Q: The target is the urease accessory protein UreE from Bacillales, with this sequence: MICNQIAGNVFEDGLANENEELRGFETVEVTWDECAKRILRKKTNRGREIGISLPMQPQTSLRHGDILTREEEGTVVISLQPCDVFVVFSETTKELGLIAYEFGNRHLPLEVTDSGEIVLLIDDPTEVLLNKLHVHYETQCRRFQPIPKGGGHHHHDHDHNHDHEHNHGHIDQNLMGSKQ

The starting minibinder is: PSPEERRENRRELRADLRLLRQMRRQMRANGMNGRRFMRMYRALLRELQQEYIDEGKLTPEEVREIVREVFSEQ

A model of the two together, with the target as the first chain:
Amino acid sequence: MICNQIAGNVFEDGLANENEELRGFETVEVTWDECAKRILRKKTNRGREIGISLPMQPQTSLRHGDILTREEEGTVVISLQPCDVFVVFSETTKELGLIAYEFGNRHLPLEVTDSGEIVLLIDDPTEVLLNKLHVHYETQCRRFQPIPKGGGHHHHDHDHNHDHEHNHGHIDQNLMGSKQ
Amino acid sequence: PSPEERRENRRELRADLRLLRQMRRQMRANGMNGRRFMRMYRALLRELQQEYIDEGKLTPEEVREIVREVFSEQ
């Protein structure tokens, strides 16, 4: 079975709600870093093989509840696996903006929720920076849905090399969150 | 990678490439064969190949060999 486009989302389309979650749906479980991949080969929780290839959606990440198949073939839905994260609680819009800028400038994946939380992956350098910034944060286990990367290309300053590369972001094609 | 890991990496790349080939065939059959689609398809194909190289799973020569193998199949 091949999915080449997302057919909708069960929560947006009113096919599911927070209380029942994905109960009763056939699901494909994915990790947060798999959501940015445009090519996935998975098995559903019922053992069906599914290929996901989204050539026309280069900037769209998979989301929890995304619909992979039409109803006549059975509804198969993305189930995003929770992971350990820092949740940062900003006191002001200005503080939120400065924190998001700081981590975005480091090319770290981050999510900004509708309630104004910043969500980051747990690692030691991130914790050091959060403590240096004196911001309030805690650890939680939740679904992480970072802001999608636009195209993944980034140019660096050309100060040091010449002959090598003129762009600053190109080379490290090992962008955050996209690796298997 | 170990010899067993390299064999697995080759199998995984073949499967990914066959998925992309089959997806192209299905979209062509549904009338999607415009220049924008083909450009995005080719970009996706390059990104897949580069991922295997950058992650150290296969050498560039091995990747090229497998691409030729998959796209010469009937």

A: Every structure and binding outcome here comes from prediction rather than measurement.

Q: Binder A15, in helix 1, rests against target R41. Should I expect A15R to boost binding?

A: No, expect a decline. The candidate has no reliable bound pose, so its contacts are unknown. A long, positive side chain probably crowds and repels the target arginine. The starting design remains the reference, the best design so far.

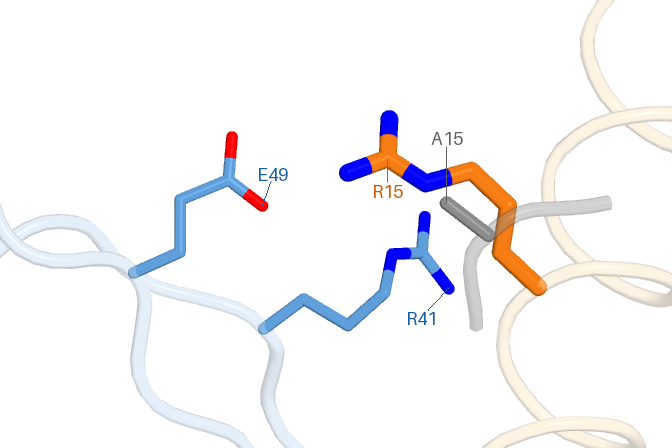
A15R with target R41 and E49, showing the old side chain in gray, the new one in orange and target residues in blue. Here and below, any dashes link polar atoms that lie close in one sampled model; a bond that most other predictions lack is treated as absent in the text.

Q: Binder E12 makes a salt bridge and a backbone hydrogen bond with target R41. Is complex formation favoured or disfavoured by E12D?

A: Neither; predicted binding is about the same. The pose shifts, but aspartate keeps both interactions, suggesting that the shorter acid still reaches. The reference keeps E12.

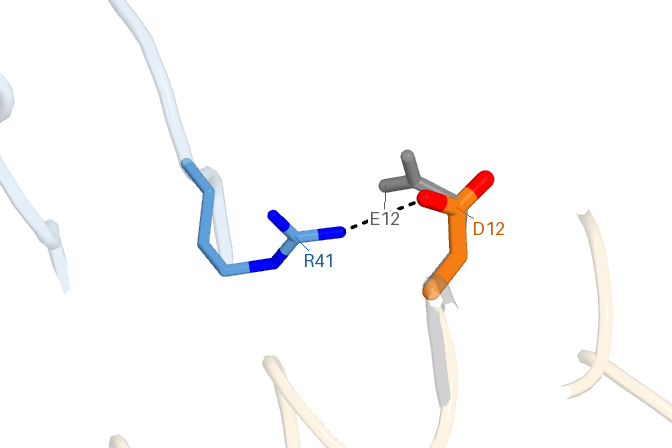
E12D with target R41, the old binder laid onto the new pose.

Q: Binder D16 touches target I39 and forms a salt bridge with target R41. What would you anticipate from D16E?

A: A predicted decline. This candidate cannot be placed confidently on the target. Since the charge is unchanged, the extra carbon may push the acid out of a snug position. D16 stays.

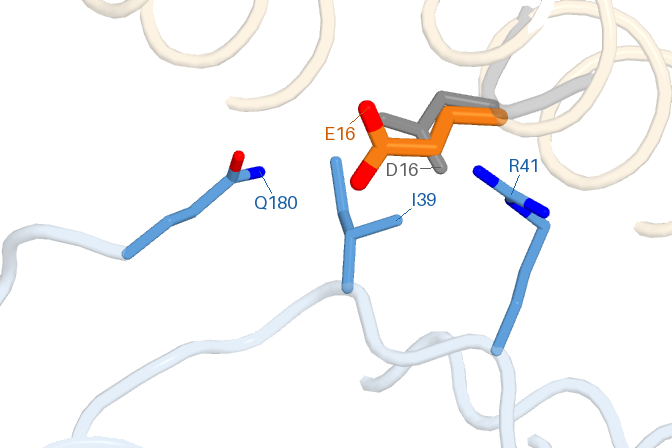
D16E with target I39, R41 and Q180, the variant laid onto the earlier pose.

Q: Binder M23, in helix 1, lies against target I2, S53 and P55. If I order M23A, should it bind better or worse than the reference?

A: Far better, by prediction. Alanine only grazes target I2, N4 and S53. The binder shifts, bringing its M27 against target P55, while its E12 loses the backbone hydrogen bond to target R41. Methionine's bulk may keep the helix from settling against the target. M23A becomes the reference.

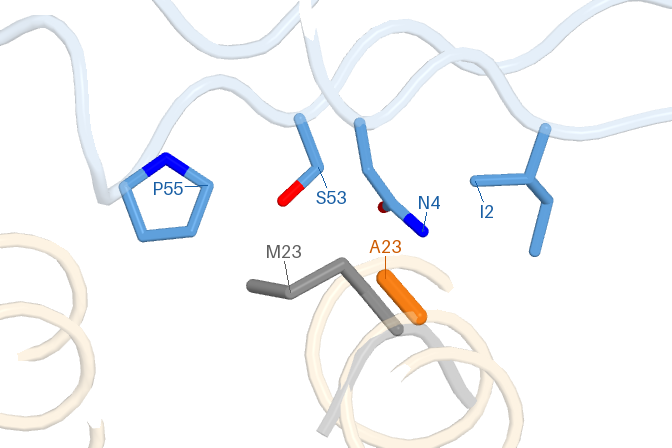
M23A with target I2, N4, S53 and P55.

Q: In helix 2, binder E47 forms a salt bridge with target R38. Does E47D tend to improve or spoil binding?

A: It is predicted to spoil it badly. No dependable pose emerges, but one plausible explanation is that aspartate is too short to reach the arginine. The reference keeps E47.

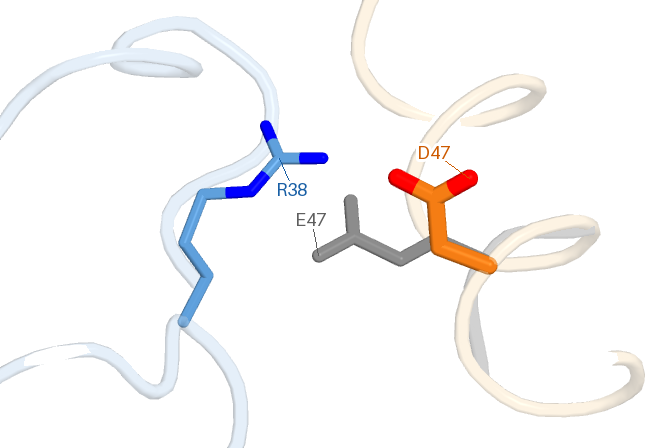
E47D with target R38, the variant laid onto the earlier pose.

Q: Binder Q22 leans on target I2. Should I expect a boost from Q22I?

A: No, expect weaker binding. Isoleucine touches the same target residue, so the contacts do not explain the decline. Q22 stays.

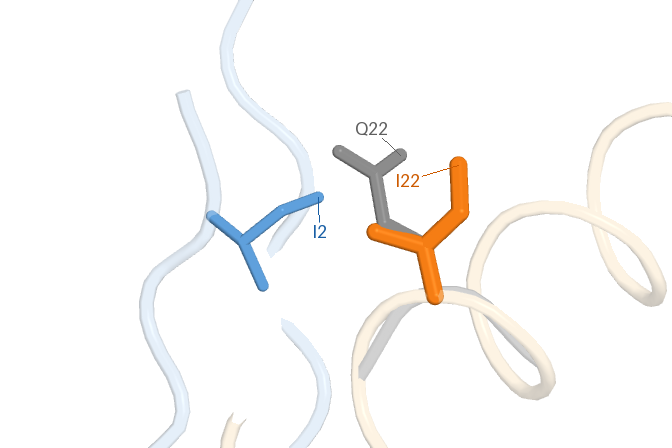
Q22I with target I2, the old binder laid onto the new pose.

Q: In helix 2, binder M40 now contacts target M56 and P58, while binder Y41 just brushes target P55. Do M40Q and Y41M together favour or disfavour the complex?

A: They favour it in the prediction. Binder Q40 keeps target M56 but leaves P58, and binder M41 sits against target P55. As the pose shifts, binder loop residue M32 also meets target M56. Flexible methionine may fit the proline ring better than tyrosine does, though neither substitution can be credited alone. Both enter the reference.

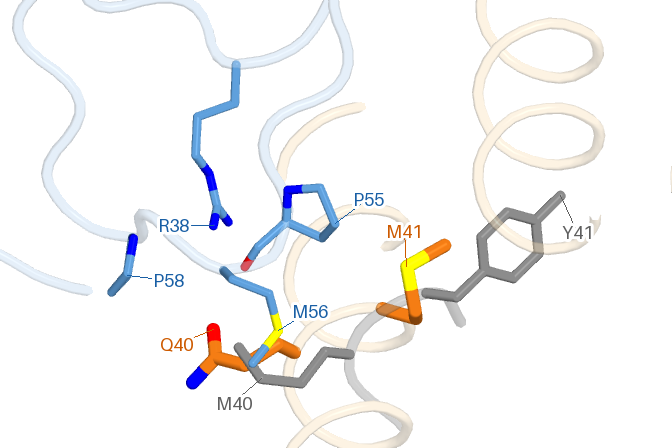
M40Q and Y41M with target R38, P55, M56 and P58.

Q: Binder M27 touches target N4 and P55, and binder Q50 has no lasting target contact. What would you anticipate from M27Y with Q50T?

A: A large decline in predicted binding. Binder Y27 keeps both partners and adds a hydrogen bond to the backbone of target S53, while binder T50 finds no steady partner. The pose moves, with binder Q40 gaining target P55 and binder D16 losing target I39. The bulky ring may lever helix 1 out of place, but the two substitutions' effects cannot be separated. Neither is kept.

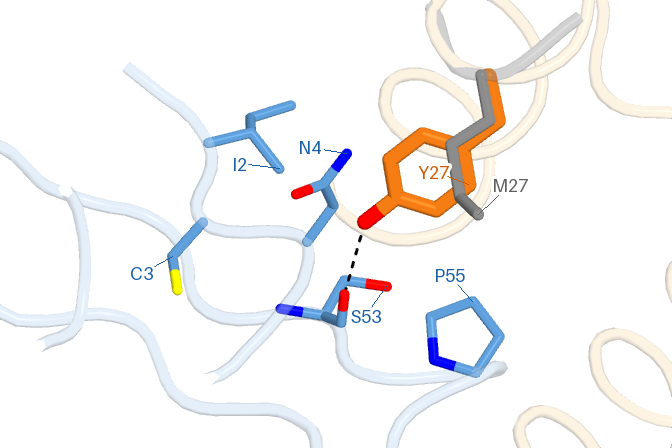
M27Y with target I2, C3, N4, S53 and P55, the old binder laid onto the new pose.

Q: Binder N30, late in helix 1, makes no consistent contact with the target. Would an N30Q candidate bind better or worse than the reference?

A: Neither; it is predicted to be about the same. The longer amide just reaches target N4, probably too lightly to matter. N30 stays.

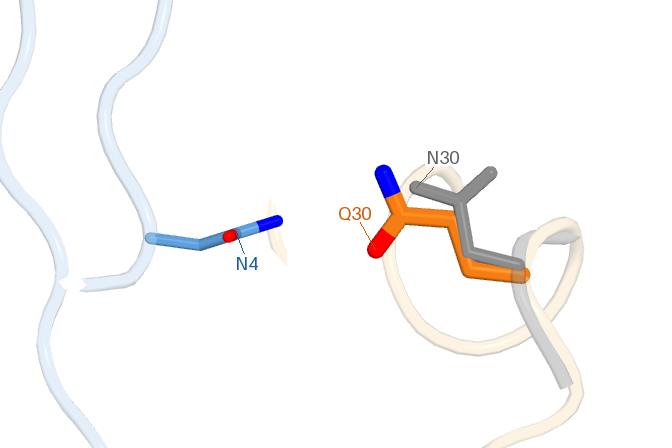
N30Q with target N4, the old binder laid onto the new pose.

Q: Binder L48, in helix 2, only skims target I39. Does L48V tend to improve or spoil binding?

A: It seems to do neither in the prediction. In a shifted pose, valine rests against target I39 and binder R42 meets target M176. These added contacts bring no clear benefit, so the reference keeps L48.

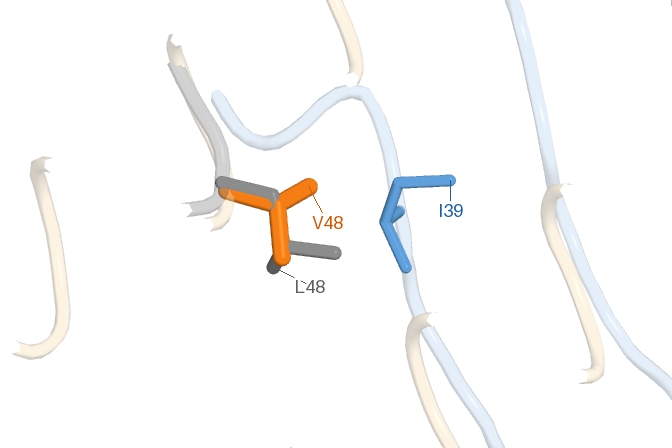
L48V with target I39, the old binder laid onto the new pose.

Q: Binder A23 now lightly touches target I2 and S53. Should I expect A23S to boost binding?

A: Yes, a boost is predicted. Serine forms hydrogen bonds with target N4 and S53, and elsewhere binder E51 settles against target K37. Serine probably suits this tight spot because it stays small while offering a hydroxyl to polar neighbours. A23S joins the reference.

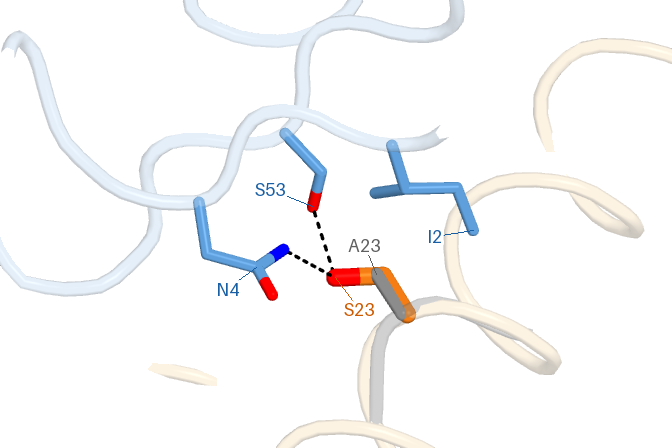
A23S with target I2, N4 and S53, the old binder laid onto the new pose.

Q: In this reference, binder E12 has both its salt bridge and its backbone hydrogen bond to target R41. Is the complex favoured or disfavoured by E12D now?

A: Neither; predicted binding is again about level. Aspartate keeps the salt bridge but loses the hydrogen bond, and binder L19 loses contact with target R41. The charge pairing may be what matters most here. E12 stays.

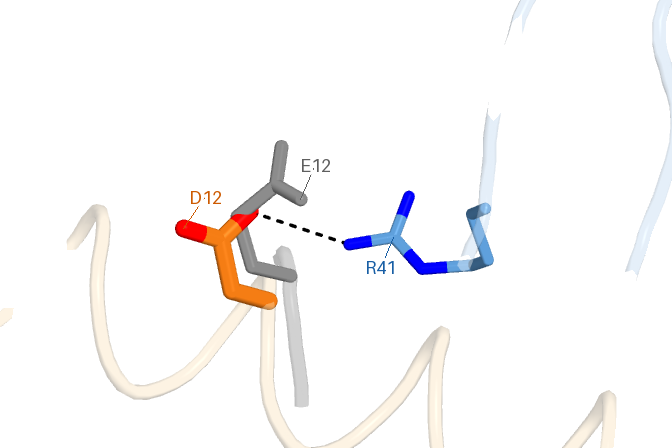
E12D with target R41.

Q: Binder Q22 rests on target I2, and binder Q49 grazes target D172. What would you anticipate from Q22E with Q49M?

A: Essentially no change in predicted binding. Binder E22 still contacts target I2, and binder M49 brushes target I171. Binder R46 gains a salt bridge to target D172 and binder V67 meets target I171. However, target M176 loses its contact with binder L20 and the hydrogen bond from binder R24 to its backbone. The gains and losses may cancel, and neither substitution is kept.

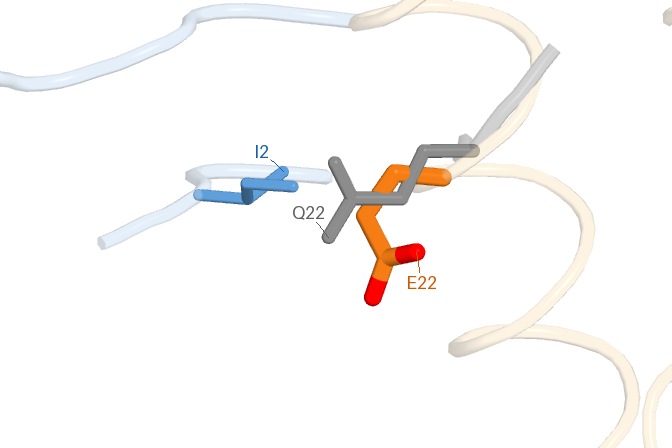
Q22E with target I2.

Q: Binder D16 still touches target I39 and pairs with target R41, while binder Q26 skims target I2 and N4. If I order D16E with Q26T, should it bind better or worse than the reference?

A: Far worse, by prediction, with no trustworthy pose to read contacts from. The earlier decline with D16E alone makes the longer acid a likely cause, although Q26T may contribute. The reference is unchanged.

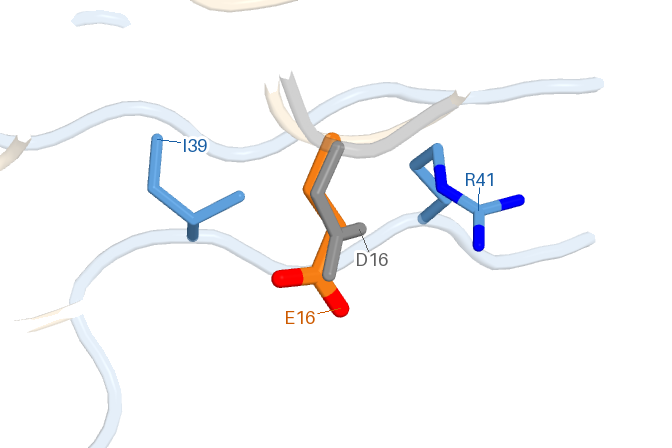
D16E with target I39 and R41, the variant laid onto the earlier pose.

Q: Binder E51, in helix 2, lies along target K37 and forms a salt bridge with it. Does E51D tend to improve or spoil binding?

A: Neither, according to the prediction. Aspartate gives up the packing but retains the salt bridge, perhaps because the flexible lysine can follow a shorter partner. E51 stays.

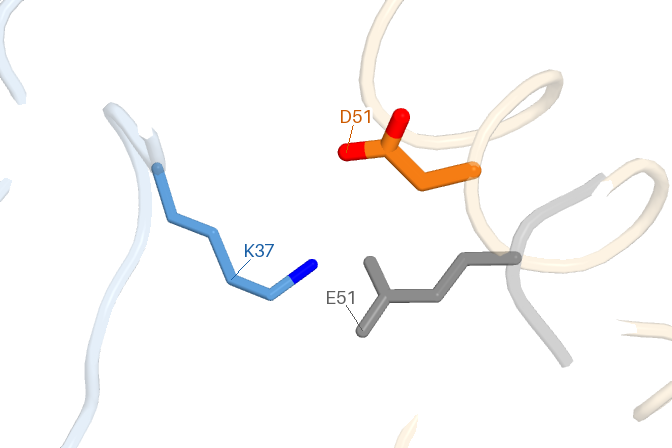
E51D with target K37.

Q: Binder F37 has a glancing contact with target M56, and binder M41 sits against target P55 and M176. Should I expect a boost from F37Y with M41W?

A: No, expect a decline. Binder Y37 rests on target M56, but binder W41 only grazes target P55. In the shifted pose, binder Q26 contacts target I2 and hydrogen-bonds to its backbone, and binder Q40 meets target P55. Meanwhile, binder L20, R24 and position 41 all lose target M176. Tryptophan may be too bulky to preserve that cluster, though F37Y could share responsibility. Neither is kept.

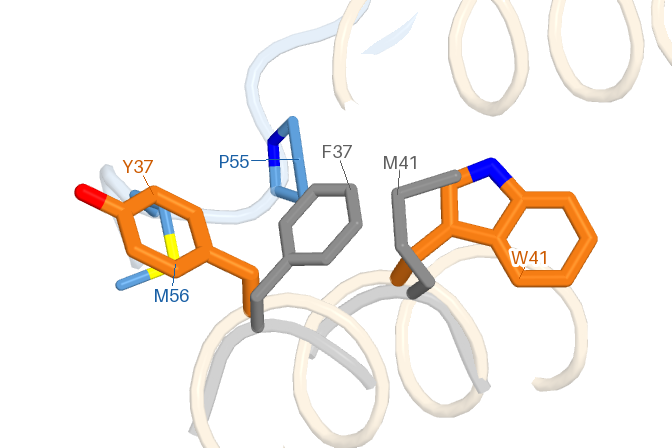
M41W and F37Y with target P55 and M56, the old binder laid onto the new pose.

Q: Which design is best overall?

A: The one carrying M23S, M40Q and Y41M relative to the start. Its modelled interface is confident, and it is predicted to bind far better than the starting design.

Its sequence is: PSPEERRENRRELRADLRLLRQSRRQMRANGMNGRRFMRQMRALLRELQQEYIDEGKLTPEEVREIVREVFSEQ

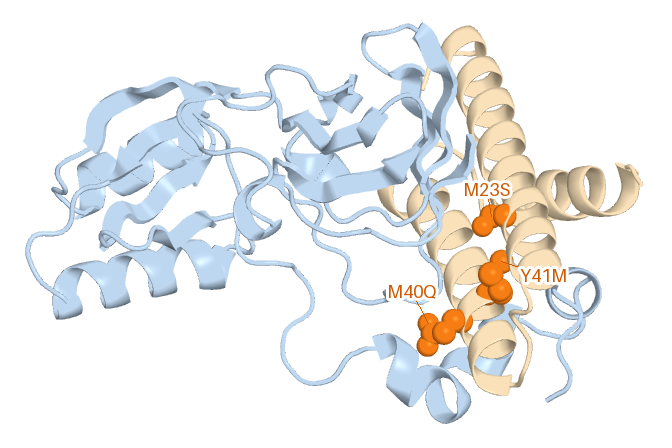
The whole final complex, with the target pale blue, the binder pale orange and the side chains that differ from the start as orange spheres.

Q: What does this target want from a binder?

A: The predictions favour acids facing its basic residues: binder E12 and D16 at target R41, binder E47 at target R38, and binder E51 and E55 at target K37. Binder positions 12 and 51 accept either acid, but 16 prefers aspartate and 47 strongly prefers glutamate.

Nonpolar side chains carry much of the remaining modelled interface. Binder L19, L20 and L44 cover the patch around target I2 and I39, binder M27 and M41 meet target P55, and binder L20, M41, L45 and F71 gather around target M176. Glutamine at binder position 40 and methionine at 41 are favoured as a pair. Binder position 23 needs a small side chain, and serine, which hydrogen-bonds to target N4 and S53, fares best of those tried.

In the binder, the predictions argue against arginine at 15, isoleucine at 22 and methionine at 23. Large aromatic rings at 27 and 41 also look unfavourable, though that evidence comes only from paired substitutions. Overall, they favour matching each side chain's length and charge to its site over simply adding contacts.